A phenylalanine in a loop, just beyond a helix lined with valines and leucines, is the most distinctive residue of this site on a DUF4494 domain-containing protein from Odoribacteraceae. The starting design, a 68-residue minibinder with three helices, gathers several side chains around that ring and also reaches the target's helices and strands. Every structure and outcome here is computed, so the verdicts reflect predicted interface quality and no affinity has been measured.

Target sequence: MFNTLFYPTTMNRKEYLIAQGNVQKDVSALAETLKTQLAVFPEAIKVGEELKVIGFKGETLNDLYLICTRGEDEEVYELKYTILTRKSQDGLTTPSEIPCNETVQEKYKDKLQFIYSIAKNMFVPALVELLLDKTIVLAGEKEVPATFHGVATKTKIKKFALIME

Starting binder: SSEFEDFAAMLSSESGSGSSSGRRRRMRRILYKAIRLLRRLIRSDISPELRAKVKELLAIAFELLSRV

Folding the sequences together gives this model.
Amino acid sequence: MFNTLFYPTTMNRKEYLIAQGNVQKDVSALAETLKTQLAVFPEAIKVGEELKVIGFKGETLNDLYLICTRGEDEEVYELKYTILTRKSQDGLTTPSEIPCNETVQEKYKDKLQFIYSIAKNMFVPALVELLLDKTIVLAGEKEVPATFHGVATKTKIKKFALIME
Amino acid sequence: SSEFEDFAAMLSSESGSGSSSGRRRRMRRILYKAIRLLRRLIRSDISPELRAKVKELLAIAFELLSRV
Repeated sequence: MFNTLFYPTTMNRKEYLIAQGNVQKDVSALAETLKTQLAVFPEAIKVGEELKVIGFKGETLNDLYLICTRGEDEEVYELKYTILTRKSQDGLTTPSEIPCNETVQEKYKDKLQFIYSIAKNMFVPALVELLLDKTIVLAGEKEVPATFHGVATKTKIKKFALIME
Repeated sequence: SSEFEDFAAMLSSESGSGSSSGRRRRMRRILYKAIRLLRRLIRSDISPELRAKVKELLAIAFELLSRV
């Protein structure tokens, strides 16, 4: 751990500057590791992007993944089910309060069935029947405050819709 | 070795271990711990060059979190 309390009491100026340079090297190495890992994971789903649901894995709602394809190349994308129904940690923001993006609304008009409202209390077999071989779209999202592992941050609450027909 | 080297090693080691779900969960945990350390570092008396690198690294960490 880089601990700034050591520098004024445990190091002379030359030792401090060397330590600062070593930390800079370590931070740069971590950045390269993160960039390498970034290339392994597909980009996050964007508003307006369609996913075709081709399968499922998992046994309970909390470990369920939708196996999807995305884009014209039909790249496999695993979407965790809880993302479709997630609300803010304070409970004040749900997918139903997020407005549908205007471009998405215009493109699909009345063909959207918003998943949060229809899936709220379904068991896994009913969800499979609802979503298998269907196309869903990310219709909107909103950034909200969150705390994970003691870190104050932001997370996105996502509004997904089933495209009817 | 530094905690930064420890995080880099742990992140590299996750590439082929455990189930997809378990691996992602462990990576998220490691990333949040790294973010906590980086935020402590950015609040300390560090050079402008290191501060800029830390800010860049935080952005990359959050982007990776969005994908994992």

Each mutant is built on the current lead, the best design so far, and compared with it. Mutations always refer to binder residues.

L31I changes a residue in the binder's second helix that only grazes target L34. Is L31I expected to increase the binder's affinity for the target?

Prediction: Yes, an increase is expected, and this mutant becomes the current lead. The isoleucine makes no lasting contact with the target. Elsewhere, binder S21 reaches target D63, while binder L50 and L64 lose target V23 and F41, respectively. These contacts do not explain the gain, which may come from how the binder's helices fit together.

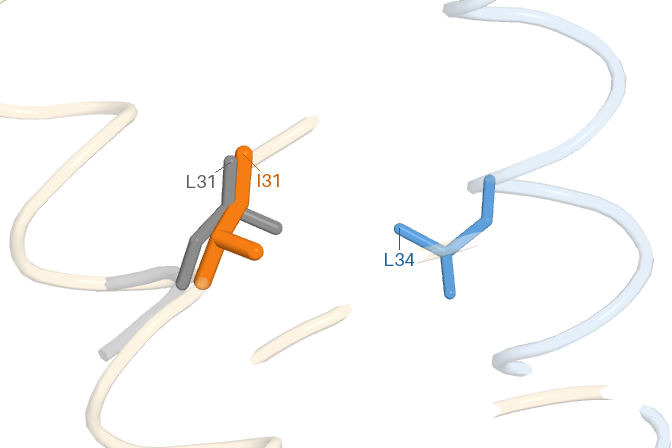
L31I beside target L34, with the old side chain in gray, the new one in orange and the target's residues in blue. Throughout, dashed lines are the polar contacts of just the one model drawn; some don't hold up in repeat predictions, and the text doesn't count them.

In the first helix, binder A8 rests against target L30. Assume A8L were introduced. Is binding predicted to drop?

Prediction: Yes, it is predicted to drop. The leucine covers more of the target, touching A29, L30 and T33, and several distant contacts change. A larger side chain may wedge the two helices apart where alanine lets them lie close.

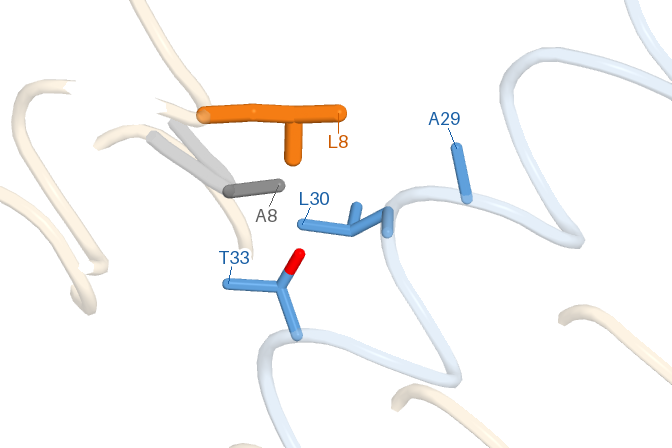
A8L with target A29, L30 and T33.

Binder K53, in the third helix, lies along target V27 and S28. Is K53Y expected to be affinity-enhancing or affinity-reducing?

Prediction: It is expected to be reducing. The tyrosine keeps V27 but gives up S28, and binder L50 trades target V27 for V23. A flexible lysine, able to lay its carbon chain on the valine and leave its charge in water, probably fits better than a rigid ring.

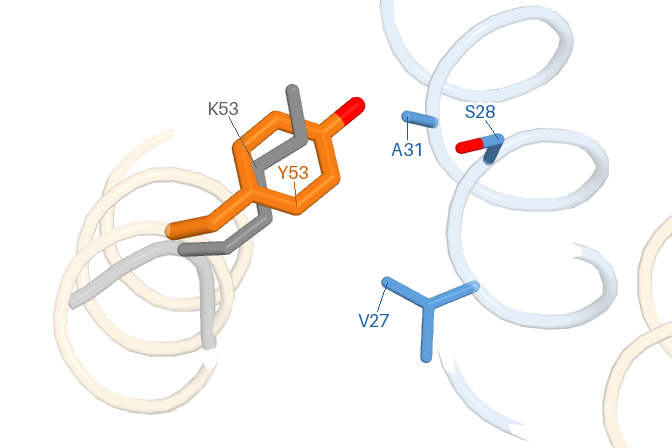
K53Y with target V27, S28 and A31.

Binder L37, in the second helix, touches target F2, and the loop residue S44 just brushes target L5. Is L37M + S44L expected to increase affinity?

Prediction: No; a large decrease is expected. Both new residues keep much the same contacts, while binder M27 loses target Q37 and binder R40 loses target F6. Methionine may be too flexible, or leucine may disturb the loop, but the two effects cannot be separated.

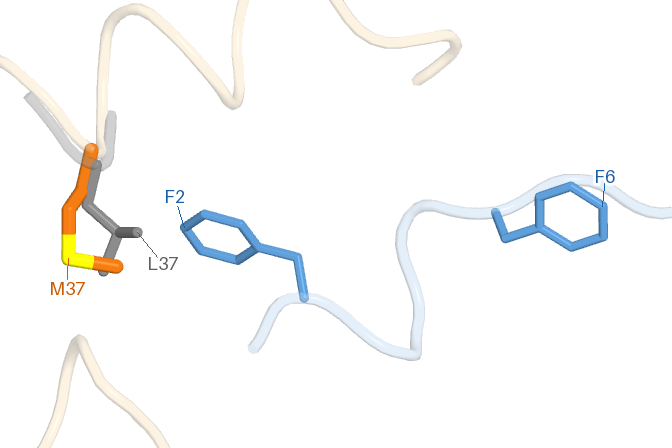
L37M with target F2 and F6.

Binder F4, in the first helix, sits against target F2, D26 and L30. Binder L41, in the second, meets target F6 and V23. Assume F4L + L41A were introduced. Is binding predicted to drop?

Prediction: Yes, it is predicted to drop sharply. L4 retains only D26, and A41 hardly reaches V23. Both mutations remove hydrophobic bulk near the target's phenylalanines, and this mutant alone cannot show which loss matters.

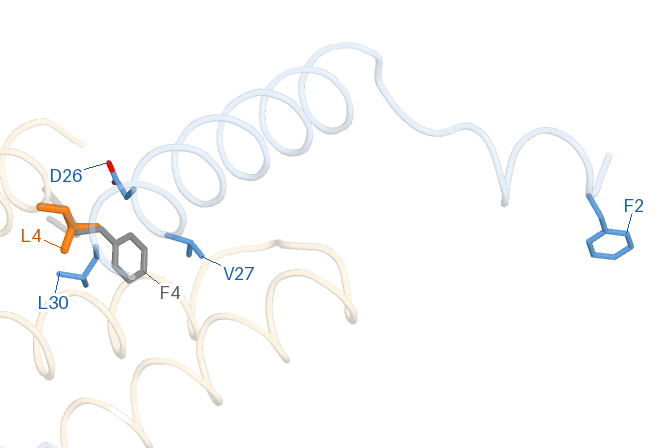
F4L with target F2, D26, V27 and L30.

From the second helix, binder R39 forms a hydrogen bond to the backbone of target A152. Is R39E expected to be affinity-enhancing or affinity-reducing?

Prediction: It is expected to be strongly reducing. The glutamate leans on target V151 without making the bond, and binder Y32 loses target H149. Arginine can donate a hydrogen bond to a backbone carbonyl, whereas the shorter, negative glutamate cannot, which likely loosens this edge of the interface.

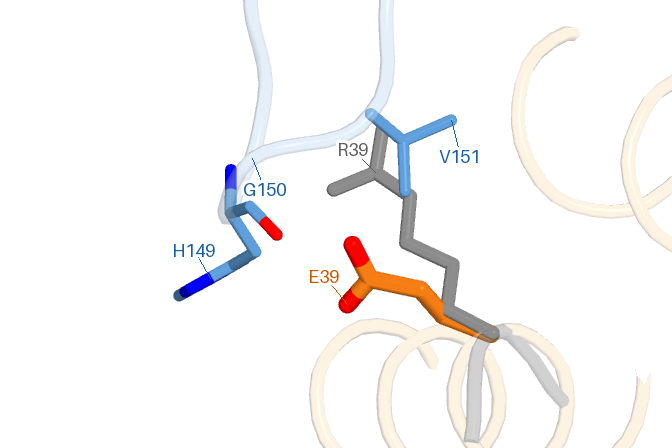
R39E with target H149, G150 and V151, the old binder laid onto the new pose.

Binder L50, early in the third helix, contacts target Q24 and V27. Is L50Q expected to increase affinity?

Prediction: No; a large decrease is expected. The glutamine forms a hydrogen bond to the backbone of target Q20 but abandons both of the leucine's contacts. One polar bond seems a poor exchange for nonpolar cover on this stretch of helix.

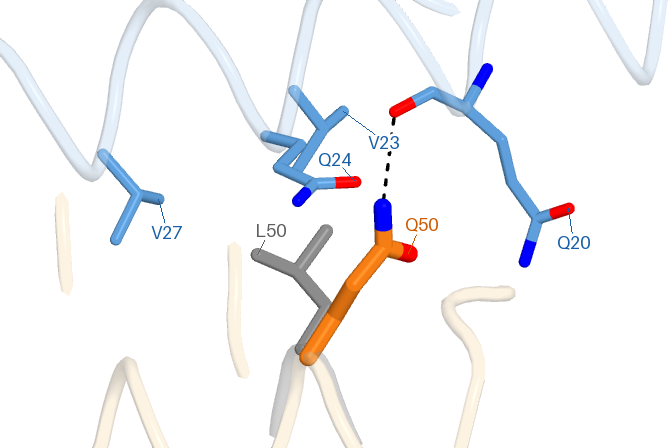
L50Q with target Q20, V23, Q24 and V27.

Binder F4 touches target F2, D26 and L30, while binder L57, in the third helix, spans target V27, L30, A31 and L34. Assume F4L + L57V were introduced. Is binding predicted to drop?

Prediction: No, it is predicted to rise, and the current lead now carries L31I + F4L + L57V. L4 touches only D26, and V57 keeps every partner except L34. Binder L38, L50 and V54 pick up target L30, V23 and V27, respectively, although L50 lets go of V27. The smaller side chains may let their neighbors settle closer, but neither mutation can take the credit alone. Since F4L is tolerated here, L41A becomes the likelier cause of the earlier drop.

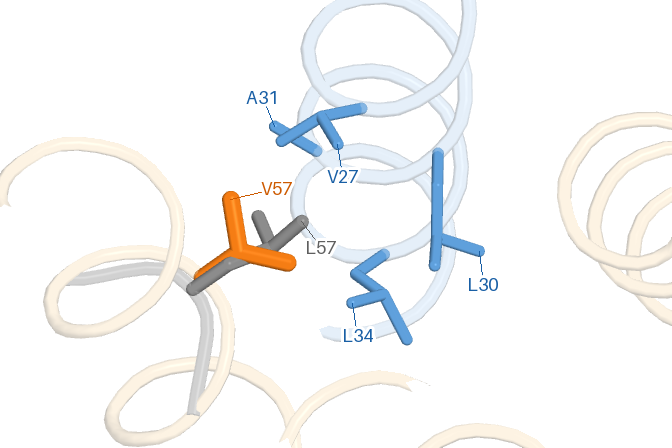
L57V with target V27, L30, A31 and L34.

Binder L4 now touches target D26, and binder I60, in the third helix, lies against target L34 and K35. Is L4I + I60K expected to be affinity-enhancing or affinity-reducing?

Prediction: It is expected to be strongly reducing, even though I4 adds contacts with target F2, V27 and L30. K60 sits against target L34 and L38 and leaves K35. A positive charge among leucines and near another lysine is a plausible cost, though the isoleucine may contribute.

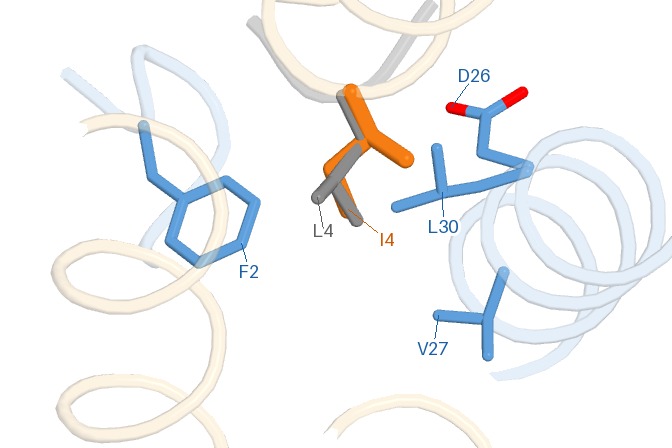
L4I with target F2, D26, V27 and L30.

Binder L41 nestles among target F2, F6 and V23, and binder I60 meets target L34 and K35. Is L41M + I60L expected to increase affinity?

Prediction: No; a decrease is expected. L60 keeps both partners and adds target A31, but M41 loses the two phenylalanines and only skims V23 and V27. Binder L37 also parts from target F2. As with alanine at position 41, lost aromatic contact is the natural suspect, although I60L is not tested alone.

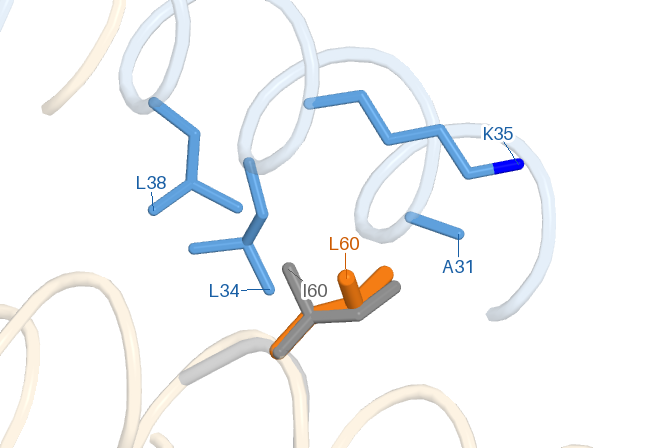
I60L with target A31, L34, K35 and L38.

In the second helix, binder R36 forms a hydrogen bond to the backbone of target H149, and binder R40 has no consistent partner. Assume R36M + R40K were introduced. Is binding predicted to drop?

Prediction: Yes, it is predicted to drop steeply. M36 rests on target V151 with no hydrogen bond, K40 finds no partner either, and binder Y32 trades target H149 for T153. The result echoes R39E and suggests that backbone bonds matter here, though R40K may share the blame.

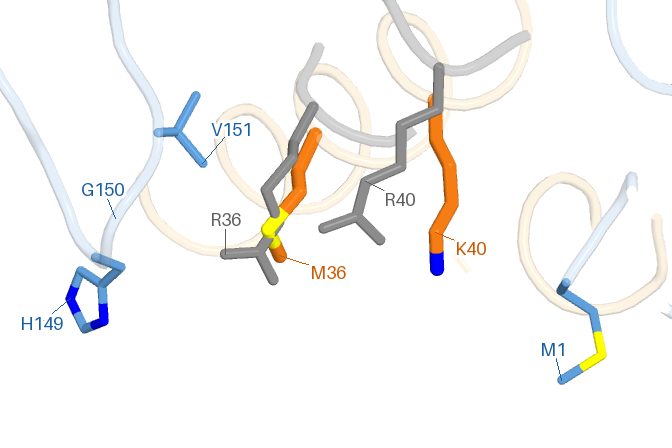
R36M + R40K with target M1, H149, G150 and V151.

Near the end of the third helix, binder S66 makes only glancing contact with target A44. Is S66F expected to be affinity-enhancing or affinity-reducing?

Prediction: It is expected to be strongly reducing. The ring reaches target E143, K154, T155 and K156, while binder R67 loses target P42 and binder R29 loses target H149. This polar, charged patch probably offers little to a phenylalanine, whose bulk may also displace R67.

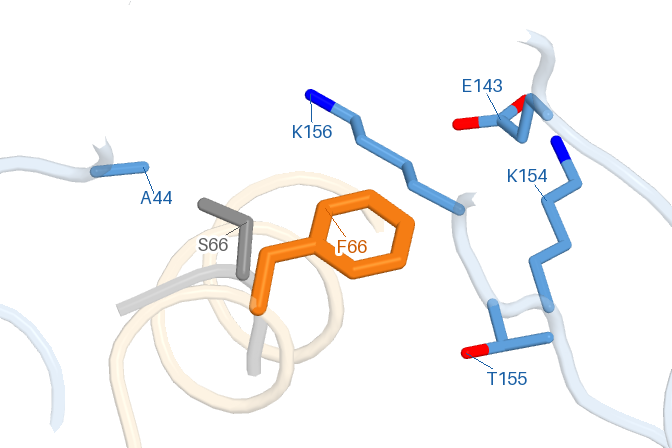
S66F with target A44, E143, K154, T155 and K156.

Binder S21, at the start of the second helix, touches target Y65. Binder A61, in the third, lies just within reach of target L34. Is S21I + A61L expected to increase affinity?

Prediction: No; a large decrease is expected. I21 stays on Y65 and L61 meets L34 more fully, but binder L11, R24 and R29 lose target T33, F41 and H149, respectively. Added bulk at either position could be pushing other contacts out of place.

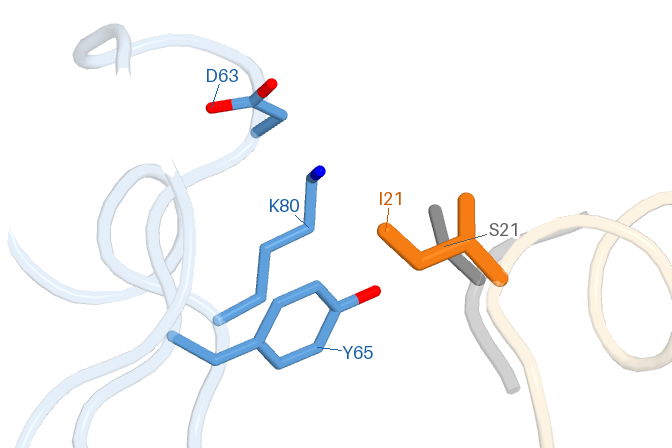
S21I with target D63, Y65 and K80.

The backbone of binder D45, in a loop, forms a hydrogen bond with target Y16. Binder R67, at the end of the third helix, bonds to the backbone of target L38 and F41 and also touches P42 and E43. Assume D45E + R67Q were introduced. Is binding predicted to drop?

Prediction: Yes, it is predicted to drop sharply. The binder shifts on the target, all three hydrogen bonds disappear, and both new residues make only faint contact. Glutamine likely lacks the reach and charge to hold the target's loop, though D45E may also unsettle the pose.

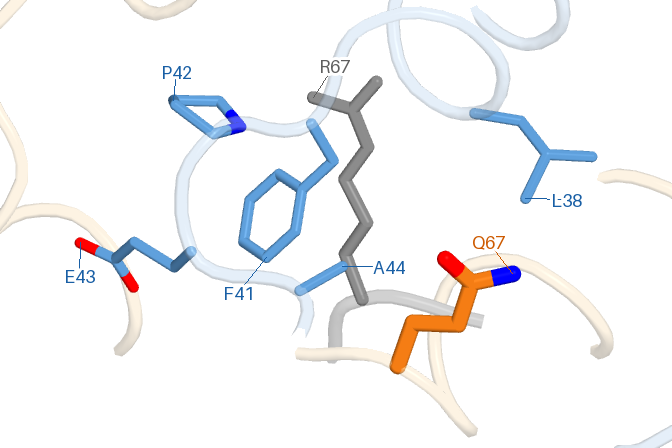
R67Q with target L38, F41, P42, E43 and A44.

At the binder's N-terminus, S2 forms a hydrogen bond to target D26, while binder S21 touches target Y65. Is S2H + S21V expected to be affinity-enhancing or affinity-reducing?

Prediction: It is expected to be strongly reducing. H2 loses the bond and scarcely reaches D26, and V21 remains on Y65. The missing bond may account for this. Branched hydrophobic residues may also suit position 21 poorly, though neither valine nor isoleucine is tested alone.

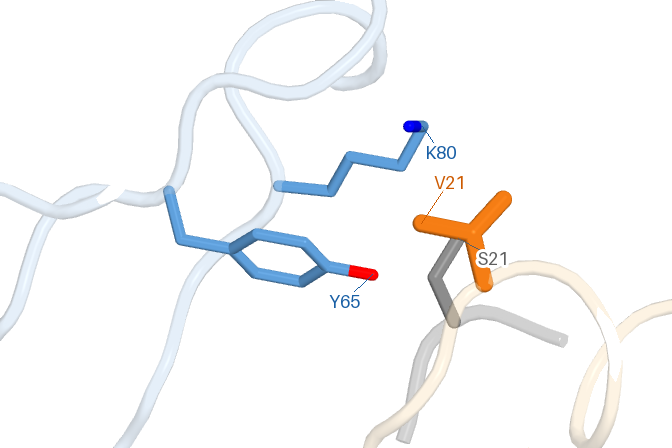
S21V with target Y65 and K80.

Binder S12, in the first helix, lightly brushes target T33 and Q37. Is S12L expected to increase affinity?

Prediction: No; essentially no change is expected, and the current lead stays. The leucine settles on T33, while binder L38 loses target L30. This polar margin apparently accepts a larger side chain without rewarding it.

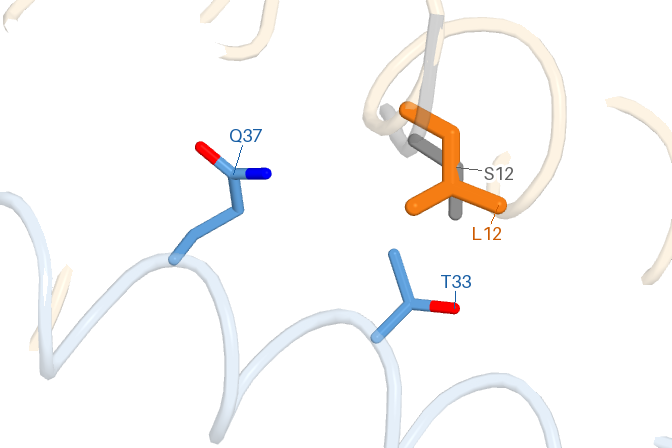
S12L with target T33 and Q37.

Binder L4 touches target D26, and binder R43, in the second helix, has no regular contact with the target. Assume L4Y + R43L were introduced. Is binding predicted to drop?

Prediction: Yes, it is predicted to drop steeply. Y4 adds target F2 and L30, L43 stays clear of the target, and binder Y32 loses target V151. As with isoleucine, wider contact at position 4 brings no evident benefit, but the contacts do not reveal which mutation causes the loss.

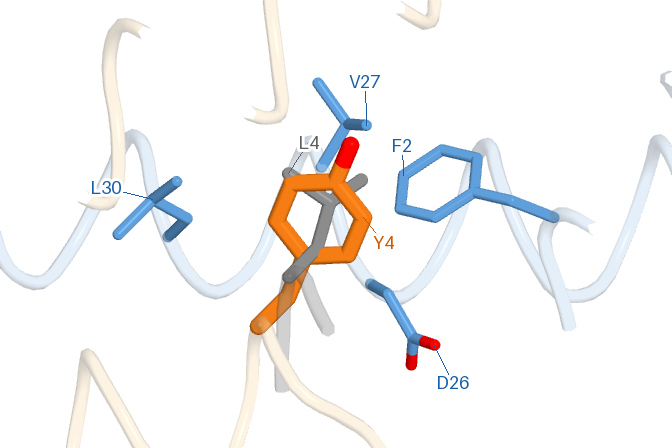
L4Y with target F2, D26, V27 and L30.

The best design overall is F4L + L31I + L57V. It has a confidently modelled interface and is predicted to bind far better than the starting design.

Final binder: SSELEDFAAMLSSESGSGSSSGRRRRMRRIIYKAIRLLRRLIRSDISPELRAKVKEVLAIAFELLSRV

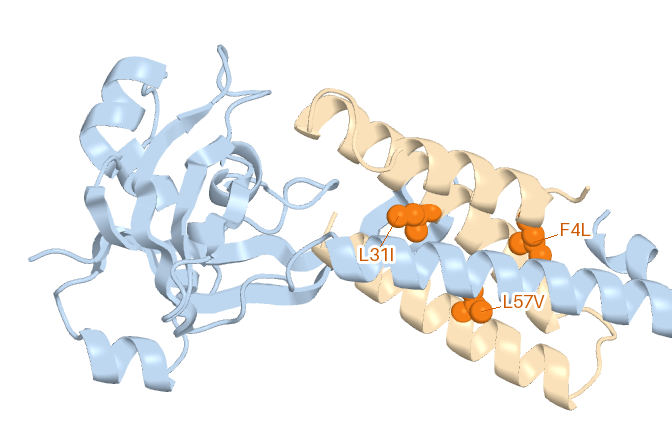
The final complex, with the target in pale blue, the binder in pale orange and the side chains that differ from the start as orange spheres.

The predictions favor a close, nonpolar fit along the target helix from V23 to L38, supplied by binder A8, L50, V54, V57, I60 and L64. They prefer alanine at 8, leucine at 50 and a flexible lysine at 53. Leucine at 4 and valine at 57 are favored as a pair, and isoleucine at 31 helps without steady target contact. Binder L41 appears to be the best tested fit for target F2, F6 and V23.

Around this core, the predictions favor keeping hydrogen bonds, most clearly from binder R39 to the backbone of target A152. Paired mutations suggest the same for binder R36 with target H149, binder R67 with target L38 and F41, and binder S2 with target D26. Binder R24, M27 and V68 also surround target F41, and binder Y32 covers target F148, H149 and V151, though none of these four is tested.

The predictions disfavor a polar residue at 50, an acid at 39 and an aromatic ring at 53 or 66. With less certainty, they also disfavor a charge at 60 and added bulk at 21 or 61. On this target, a side chain that touches more residues often belongs to a design predicted to bind less well.